# Mutating a nanobody against a bacterial YdhG-like protein

The nanobody covered a patch of strands on its target, a bacterial YdhG-like domain-containing protein. Hydrophobic and aromatic side chains lay across this patch, bordered by a loop bearing a tryptophan and another rich in lysine and glycine. The structures and binding effects described here, however plausible, were only computed and never measured.

Target sequence: MDEHVNAYIEKQQSPQREICYELRRIILEALPGVQEEMKWGVPSYDHGNYYIVALKTHVNIGFALKGLSKAERLLLKGKGKTMRHLEVFSLEKIEEKRVVKLILLVHERTQVSSTQNKQ

Starting nanobody: DVQLQESGGGSVQAGGSLTLSCTASGLDVDTSAMGWYRQAPGKERELIATIYSDGSKSYKDSVQGRFIITRDNTGDNTKSTVTLQMNRLKPEDTAVYYCNTFDFSTDIDTWGQGTRVTVSS

Backbone model:
Amino acid sequence: MDEHVNAYIEKQQSPQREICYELRRIILEALPGVQEEMKWGVPSYDHGNYYIVALKTHVNIGFALKGLSKAERLLLKGKGKTMRHLEVFSLEKIEEKRVVKLILLVHERTQVSSTQNKQ
Amino acid sequence: DVQLQESGGGSVQAGGSLTLSCTASGLDVDTSAMGWYRQAPGKERELIATIYSDGSKSYKDSVQGRFIITRDNTGDNTKSTVTLQMNRLKPEDTAVYYCNTFDFSTDIDTWGQGTRVTVSS
Repeated sequence: MDEHVNAYIEKQQSPQREICYELRRIILEALPGVQEEMKWGVPSYDHGNYYIVALKTHVNIGFALKGLSKAERLLLKGKGKTMRHLEVFSLEKIEEKRVVKLILLVHERTQVSSTQNKQ
Repeated sequence: DVQLQESGGGSVQAGGSLTLSCTASGLDVDTSAMGWYRQAPGKERELIATIYSDGSKSYKDSVQGRFIITRDNTGDNTKSTVTLQMNRLKPEDTAVYYCNTFDFSTDIDTWGQGTRVTVSS
């Protein structure tokens, strides 16, 4: 596990810290061997296809939109052209099966060898 | 909408210094990161320096210790000016430098038009 991602999560306040750890676990278990790194100051996965960010009142888990249908994009919040997210306000409200389904959907659409376009 | 105004590029001899500036208006400073990418001829665009909403900074190894990113918020949370002070410049630093912002609450990213930097030997 990446030590810089660990340091990022450790400095967060509760409950964001605990939420970040749980979302990290979910990503790493759903995508065994996925690259974990710090990008733009946040935990990032699969060359930026996913991210975790702690905000003032909640945590966002971000997802790449490449290859998603219009209907699939409506499963996510945000106004981005390349990324959107889910909002997580508490550890108890994480819907793990839903998050895993989205992780795998995005993975299927982006393929591991695909070039990510973050521009 | 976020608007970016870039300035500060130009030509210098190796060993010289330049400062790049980027003013973002319409930006939510509390939820956004600002940074600099560069693209050398025939190369991929690369992230070289970032300043985050909490004021922390990160640098690519190739510029660590030579480049300094700083931020100055101009009176409220709607404008932020970020500077990249580039010291001990090398010919390898020759590139077009792009300011970029990303708002993690909305996922909106914005790119500047690019600022050319040329370092001659």

Numbering runs sequentially along each chain, and all mutations are in the binder. At the start, the binder's framework and all three CDR loops surrounded target W40, while CDR3 also reached across the strands to target K79.

1. Predicted binding after D107L and I108E was far worse than that of the starting design. In CDR3, D107 had hydrogen-bonded to target Y51 and H85, and I108 had rested against target K79. The mutant could not be placed reliably. Leucine cannot make those side-chain hydrogen bonds, a plausible cost, but either mutation could have been responsible.

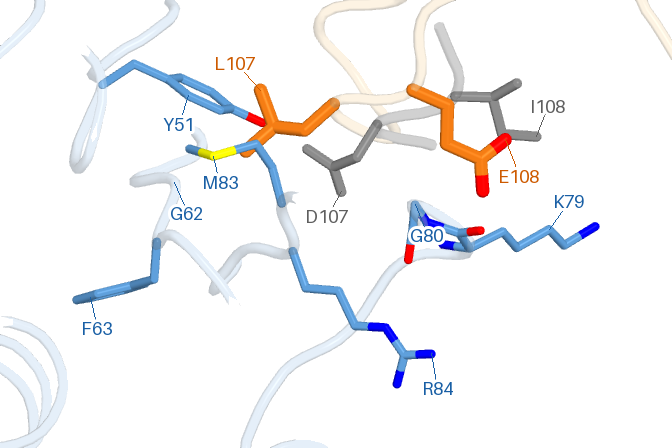
D107L and I108E are laid onto the earlier pose near target Y51, K79 and M83, with old side chains gray, new ones orange and target residues blue. Each close-up shows one of several predicted models, with close polar atoms joined by dashes; a bond that most other predictions lack is treated as absent in the text.

2. Judged against the starting design, F104R conferred greatly diminished predicted binding. F104, in CDR3, had lain on target V42, Y51 and V53, with its backbone hydrogen-bonded to target N60. Arginine gave no dependable arrangement, probably because its charge suited this hydrophobic patch poorly.

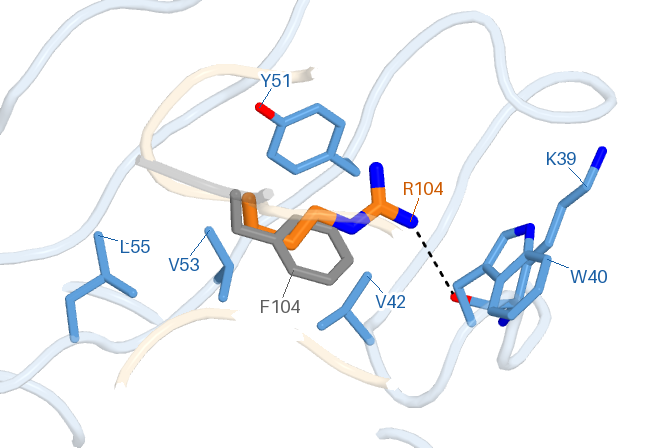
F104R is shown with target V42, Y51 and V53.

3. With F102W and D109S, both in CDR3, modelled binding rose. F102 had only grazed target Y51, whereas W102 packed against target W40, Y51 and M83. S109 gave up a faint contact with target T82, and binder D107 shifted some packing from target H85 to Y51. The larger ring probably filled the space better, though neither mutation was tested alone. Both were carried forward.

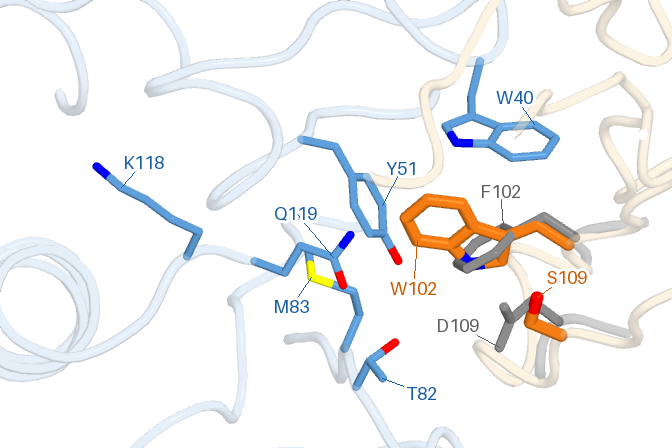
F102W and D109S are shown with target W40, Y51, T82 and M83.

4. Predicted binding after S58G was on par with that of the best design so far. This CDR2 serine had brushed target M38, W40 and G41, and glycine made no stable contact, so there was apparently little to lose at this stage. S58 stayed.

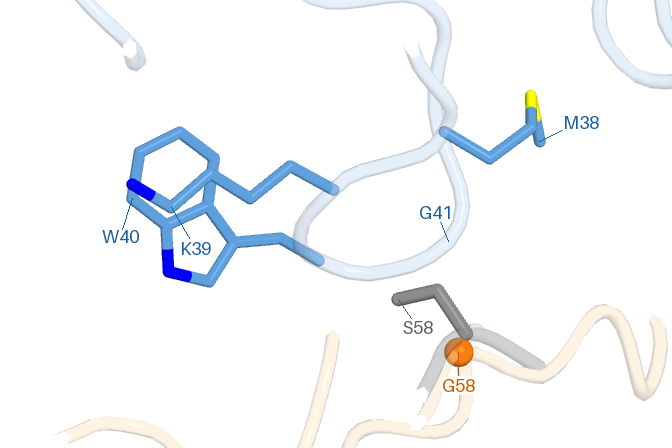
S58G is shown beside target M38, W40 and G41.

5. Against the best design so far, the CDR2 mutations T50F and S56N conferred improved computed binding. F50 still packed on target W40, now ring against ring. The hydrogen bond from T50 to the backbone of target G41 was lost, but binder S58 supplied one. N56 kept a hydrogen bond to target K11 and added packing on target G41, while binder A33 eased off target W40. Either mutation may have helped, and both were kept.

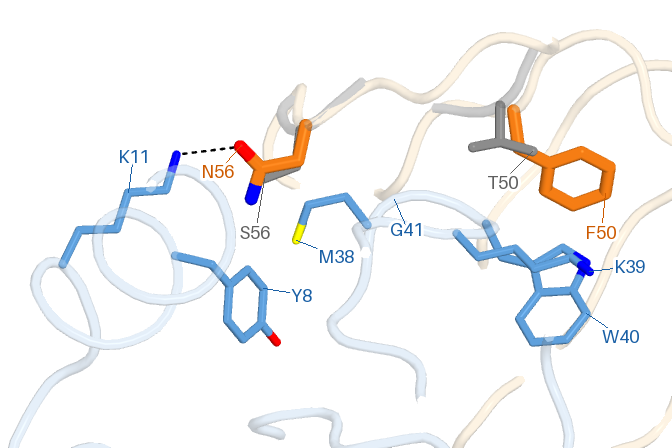
T50F and S56N are shown with target K11, W40 and G41.

6. When S105Y was tried, modelled binding dropped sharply. The small CDR3 serine had sat at the margin of target L55, N60 and H85. No reliable pose emerged with tyrosine, suggesting that there was no room for a bulky ring.

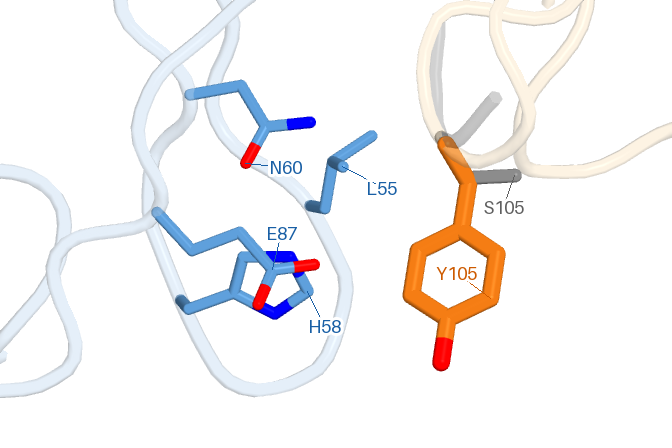
S105Y is laid onto the earlier pose near target L55, H58 and N60.

7. Predicted binding after T31M and T106E was far worse than that of the best design so far. T31, in CDR1, had leaned on target L55, and T106, in CDR3, had formed a backbone-to-backbone hydrogen bond with target K79. The new complex was too uncertain to show which longer side chain caused the trouble.

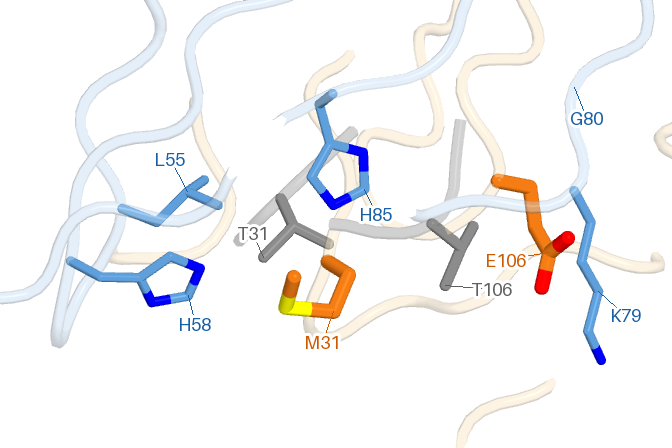
T31M and T106E are shown with target L55, K79 and G80.

8. Compared with the best design so far, F104Q conferred much weaker predicted binding. Glutamine replaced the ring covering target V42, Y51 and V53, and the binder again had no trustworthy placement. Since a neutral polar residue fared like arginine, the loss of the hydrophobic ring seemed the common cause.

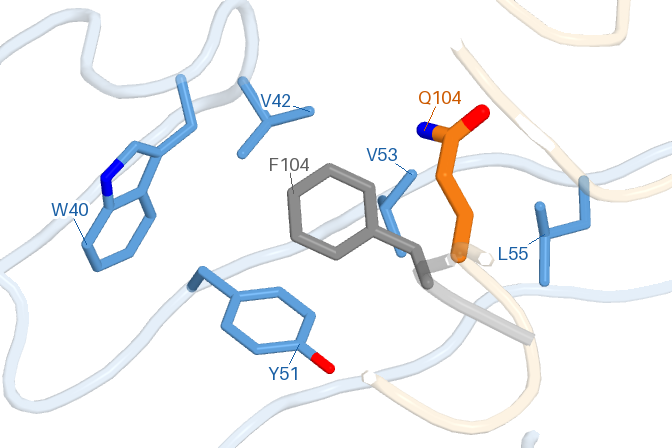
F104Q is shown with target V42, Y51 and V53.

9. With D30L and T106S, modelled binding fell steeply. Position 30, in CDR1, had no stable contact before or after, and S106 preserved the backbone bond to target K79. The losses lay elsewhere: binder N56 let go of target K11 and G41, and binder D107 stopped packing on target Y51. Contacts at the mutated positions did not explain the drop.

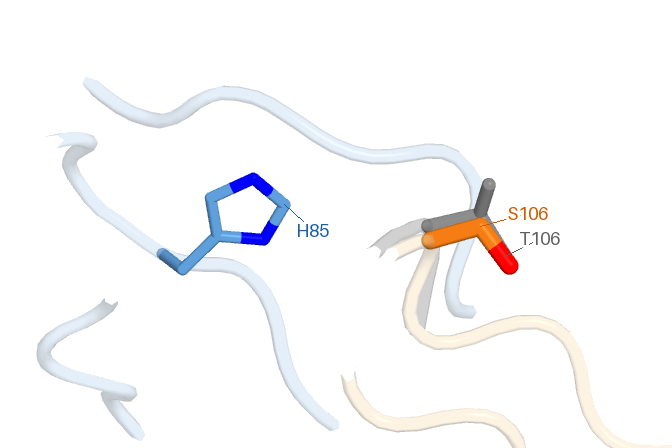
T106S is shown near target H85.

10. Computed binding after F50Y and F104P was far worse than that of the best design so far. Y50 stayed on target W40. P104 kept contact with target V53 and N60 but traded target V42 and Y51 for L55. The pose shifted, and framework residue L47 left target K39 and W40. Losing the F104 ring was the likelier cause, given designs 2 and 8, although F50Y may have contributed.

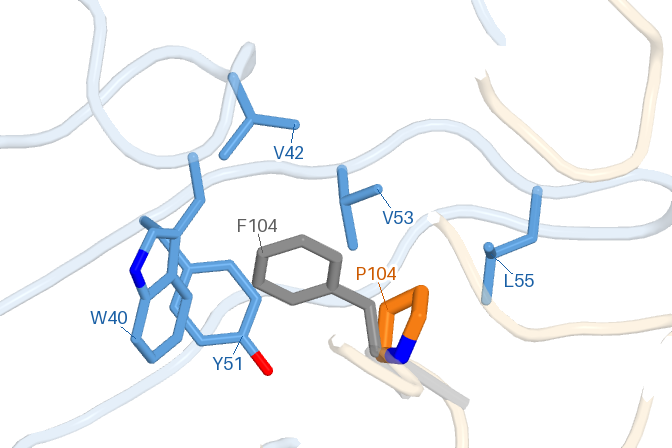
F104P is shown with target V42, Y51, V53 and L55.

11. Judged against the best design so far, Y52L conferred improved predicted binding. The CDR2 tyrosine had covered target G41, V42 and V53, and leucine retained G41 and V42. Binder S58 gained packing on target M38, while binder T31, N56 and D107 each lost some. Leucine may have fitted more comfortably, but the contacts offered no clear explanation. Y52L was carried forward.

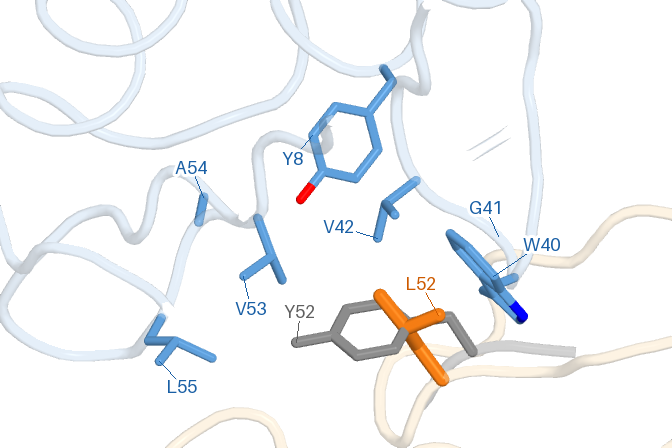
Y52L is shown with target G41, V42 and V53.

12. When L52P and S105G were tried, modelled binding held steady. P52 kept target G41 but lost V42, and binder S58 came off target M38. G105, like serine, only skimmed target N60 and H85. The lost packing seemed dispensable in this combination, but neither mutation was adopted.

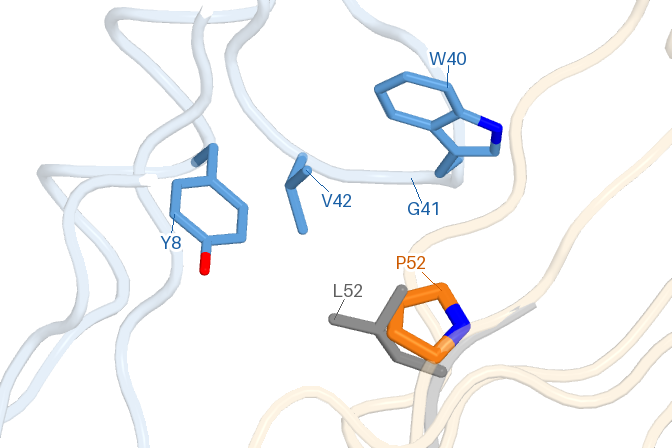
L52P is shown beside target G41 and V42.

13. Predicted binding after L52F and W102R roughly matched that of the best design so far. F52 added contact with target V53, while R102 kept target W40 but lost Y51 and M83. Binder T31, A33 and T106 gained contacts with target L55, W40 and G80, respectively. Gains may have offset losses, and the pair was not kept.

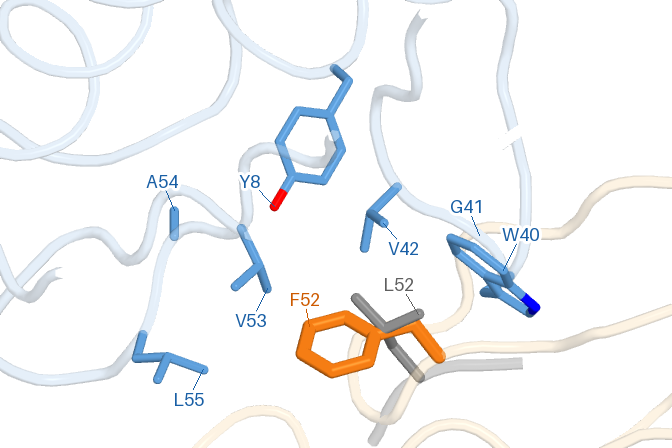
L52F is shown with target G41, V42 and V53.

14. Against the best design so far, A33T and S105G conferred greatly diminished computed binding. A33, in CDR1, had scarcely reached target W40, and T33 hydrogen-bonded to its backbone. The light contacts at position 105 were unchanged. Because S105G had been tolerated in design 12, suspicion fell on threonine, whose bulk may have cost more than its new bond repaid.

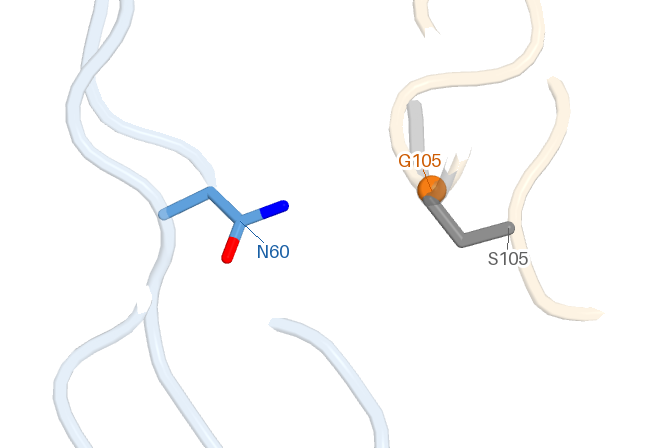
S105G is shown near target N60.

15. With A33P, modelled binding dropped a long way. Proline, like alanine, only grazed target W40. Binder L47, L52 and S58 lost packing on target K39, V42 and M38, respectively, although binder F104 and D107 gained some. Proline's rigid ring may have disturbed how the binder sat around the tryptophan loop.

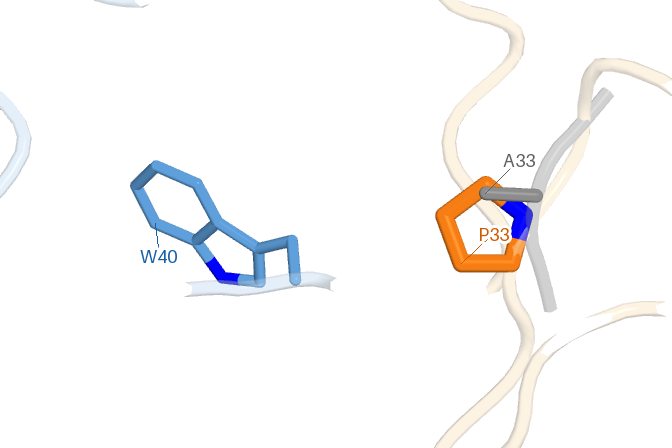
A33P is shown beside target W40.

16. Predicted binding after L52I and I108L was on par with that of the best design so far. I52 still met target G41 and V42, and L108 still lay against target K79. These sites seemed indifferent to how the hydrophobic side chain branched, and the earlier residues stayed.

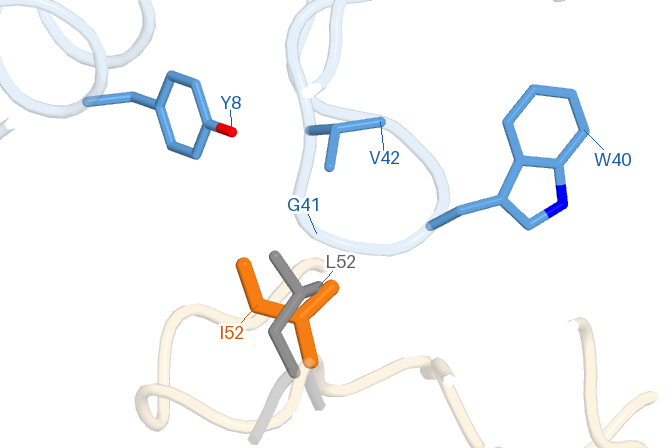
L52I is shown with target G41 and V42.

17. Compared with the best design so far, D30W and S58W conferred diminished predicted binding. By now D30 formed a salt bridge with target K56, and W30 offered no lasting contact in its place. W58 packed on target M38 and K39 and bonded to the M38 backbone, but gave up serine's hydrogen bonds to the backbone of target W40 and G41. Either polar loss could have mattered.

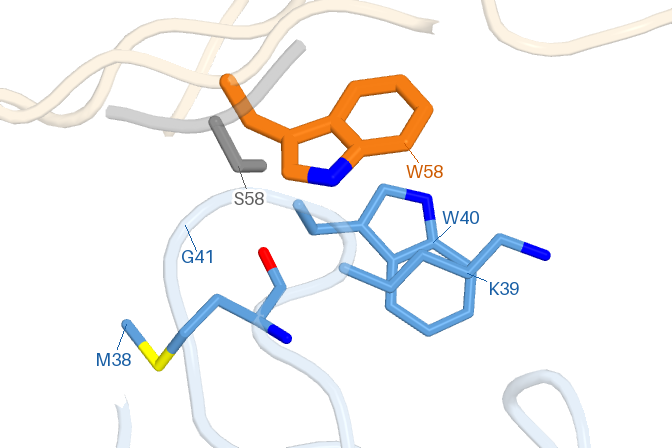
S58W is shown with target M38, K39, W40 and G41.

18. When D30E and W102H were tried, modelled binding dropped. E30 kept the negative charge yet hardly touched target K56, suggesting that the salt bridge depended on side-chain length. The smaller, more polar H102 lost tryptophan's packing on target W40, Y51 and M83. The two effects could not be separated.

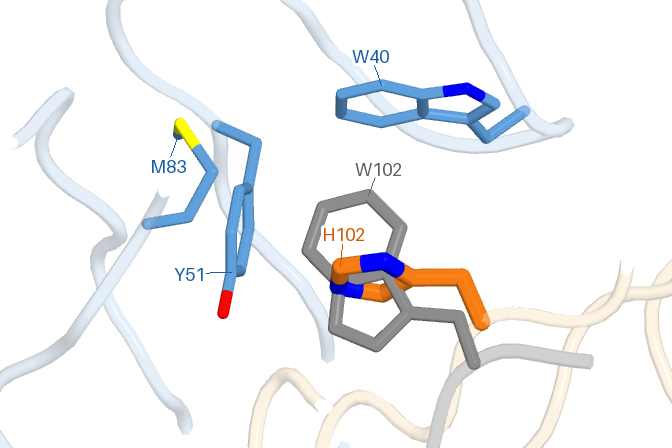
W102H is shown with target W40, Y51 and M83.

The best design overall was design 11, carrying T50F, Y52L, S56N, F102W and D109S. Its predicted binding was far better than that of the start, and its interface was modelled with confidence.

Final nanobody: DVQLQESGGGSVQAGGSLTLSCTASGLDVDTSAMGWYRQAPGKERELIAFILSDGNKSYKDSVQGRFIITRDNTGDNTKSTVTLQMNRLKPEDTAVYYCNTWDFSTDISTWGQGTRVTVSS

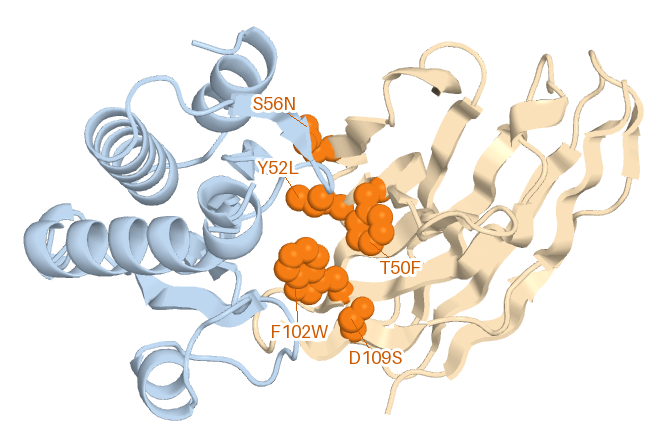
The whole final complex is shown with the target pale blue, the binder pale orange and the side chains that differ from the start as orange spheres.

The predictions favored a binder that covered the target's hydrophobic strands with aromatic CDR3 side chains. F104, on target V42, Y51 and V53, was the clearest case, since every design replacing it fared far worse. W102 spanned target W40, Y51 and M83, although arginine was tolerated there alongside L52F. Binder Y37, L47 and F50 surrounded target W40. At binder position 52, leucine outperformed tyrosine, and other nonpolar residues held level in paired mutations.

Around this core, the favored design used short polar side chains: D30 with target K56, N56 with target K11, S58 with the backbone of target W40 and G41, and D107 with target Y51 and H85. Binder T106 and I108 held target K79 through a backbone bond and hydrophobic packing. Support for these positions came mostly from paired mutations and was less certain. The predictions argued most clearly against polar or charged residues at binder position 104, a bulky ring at 105, and proline or probably threonine in place of the small A33.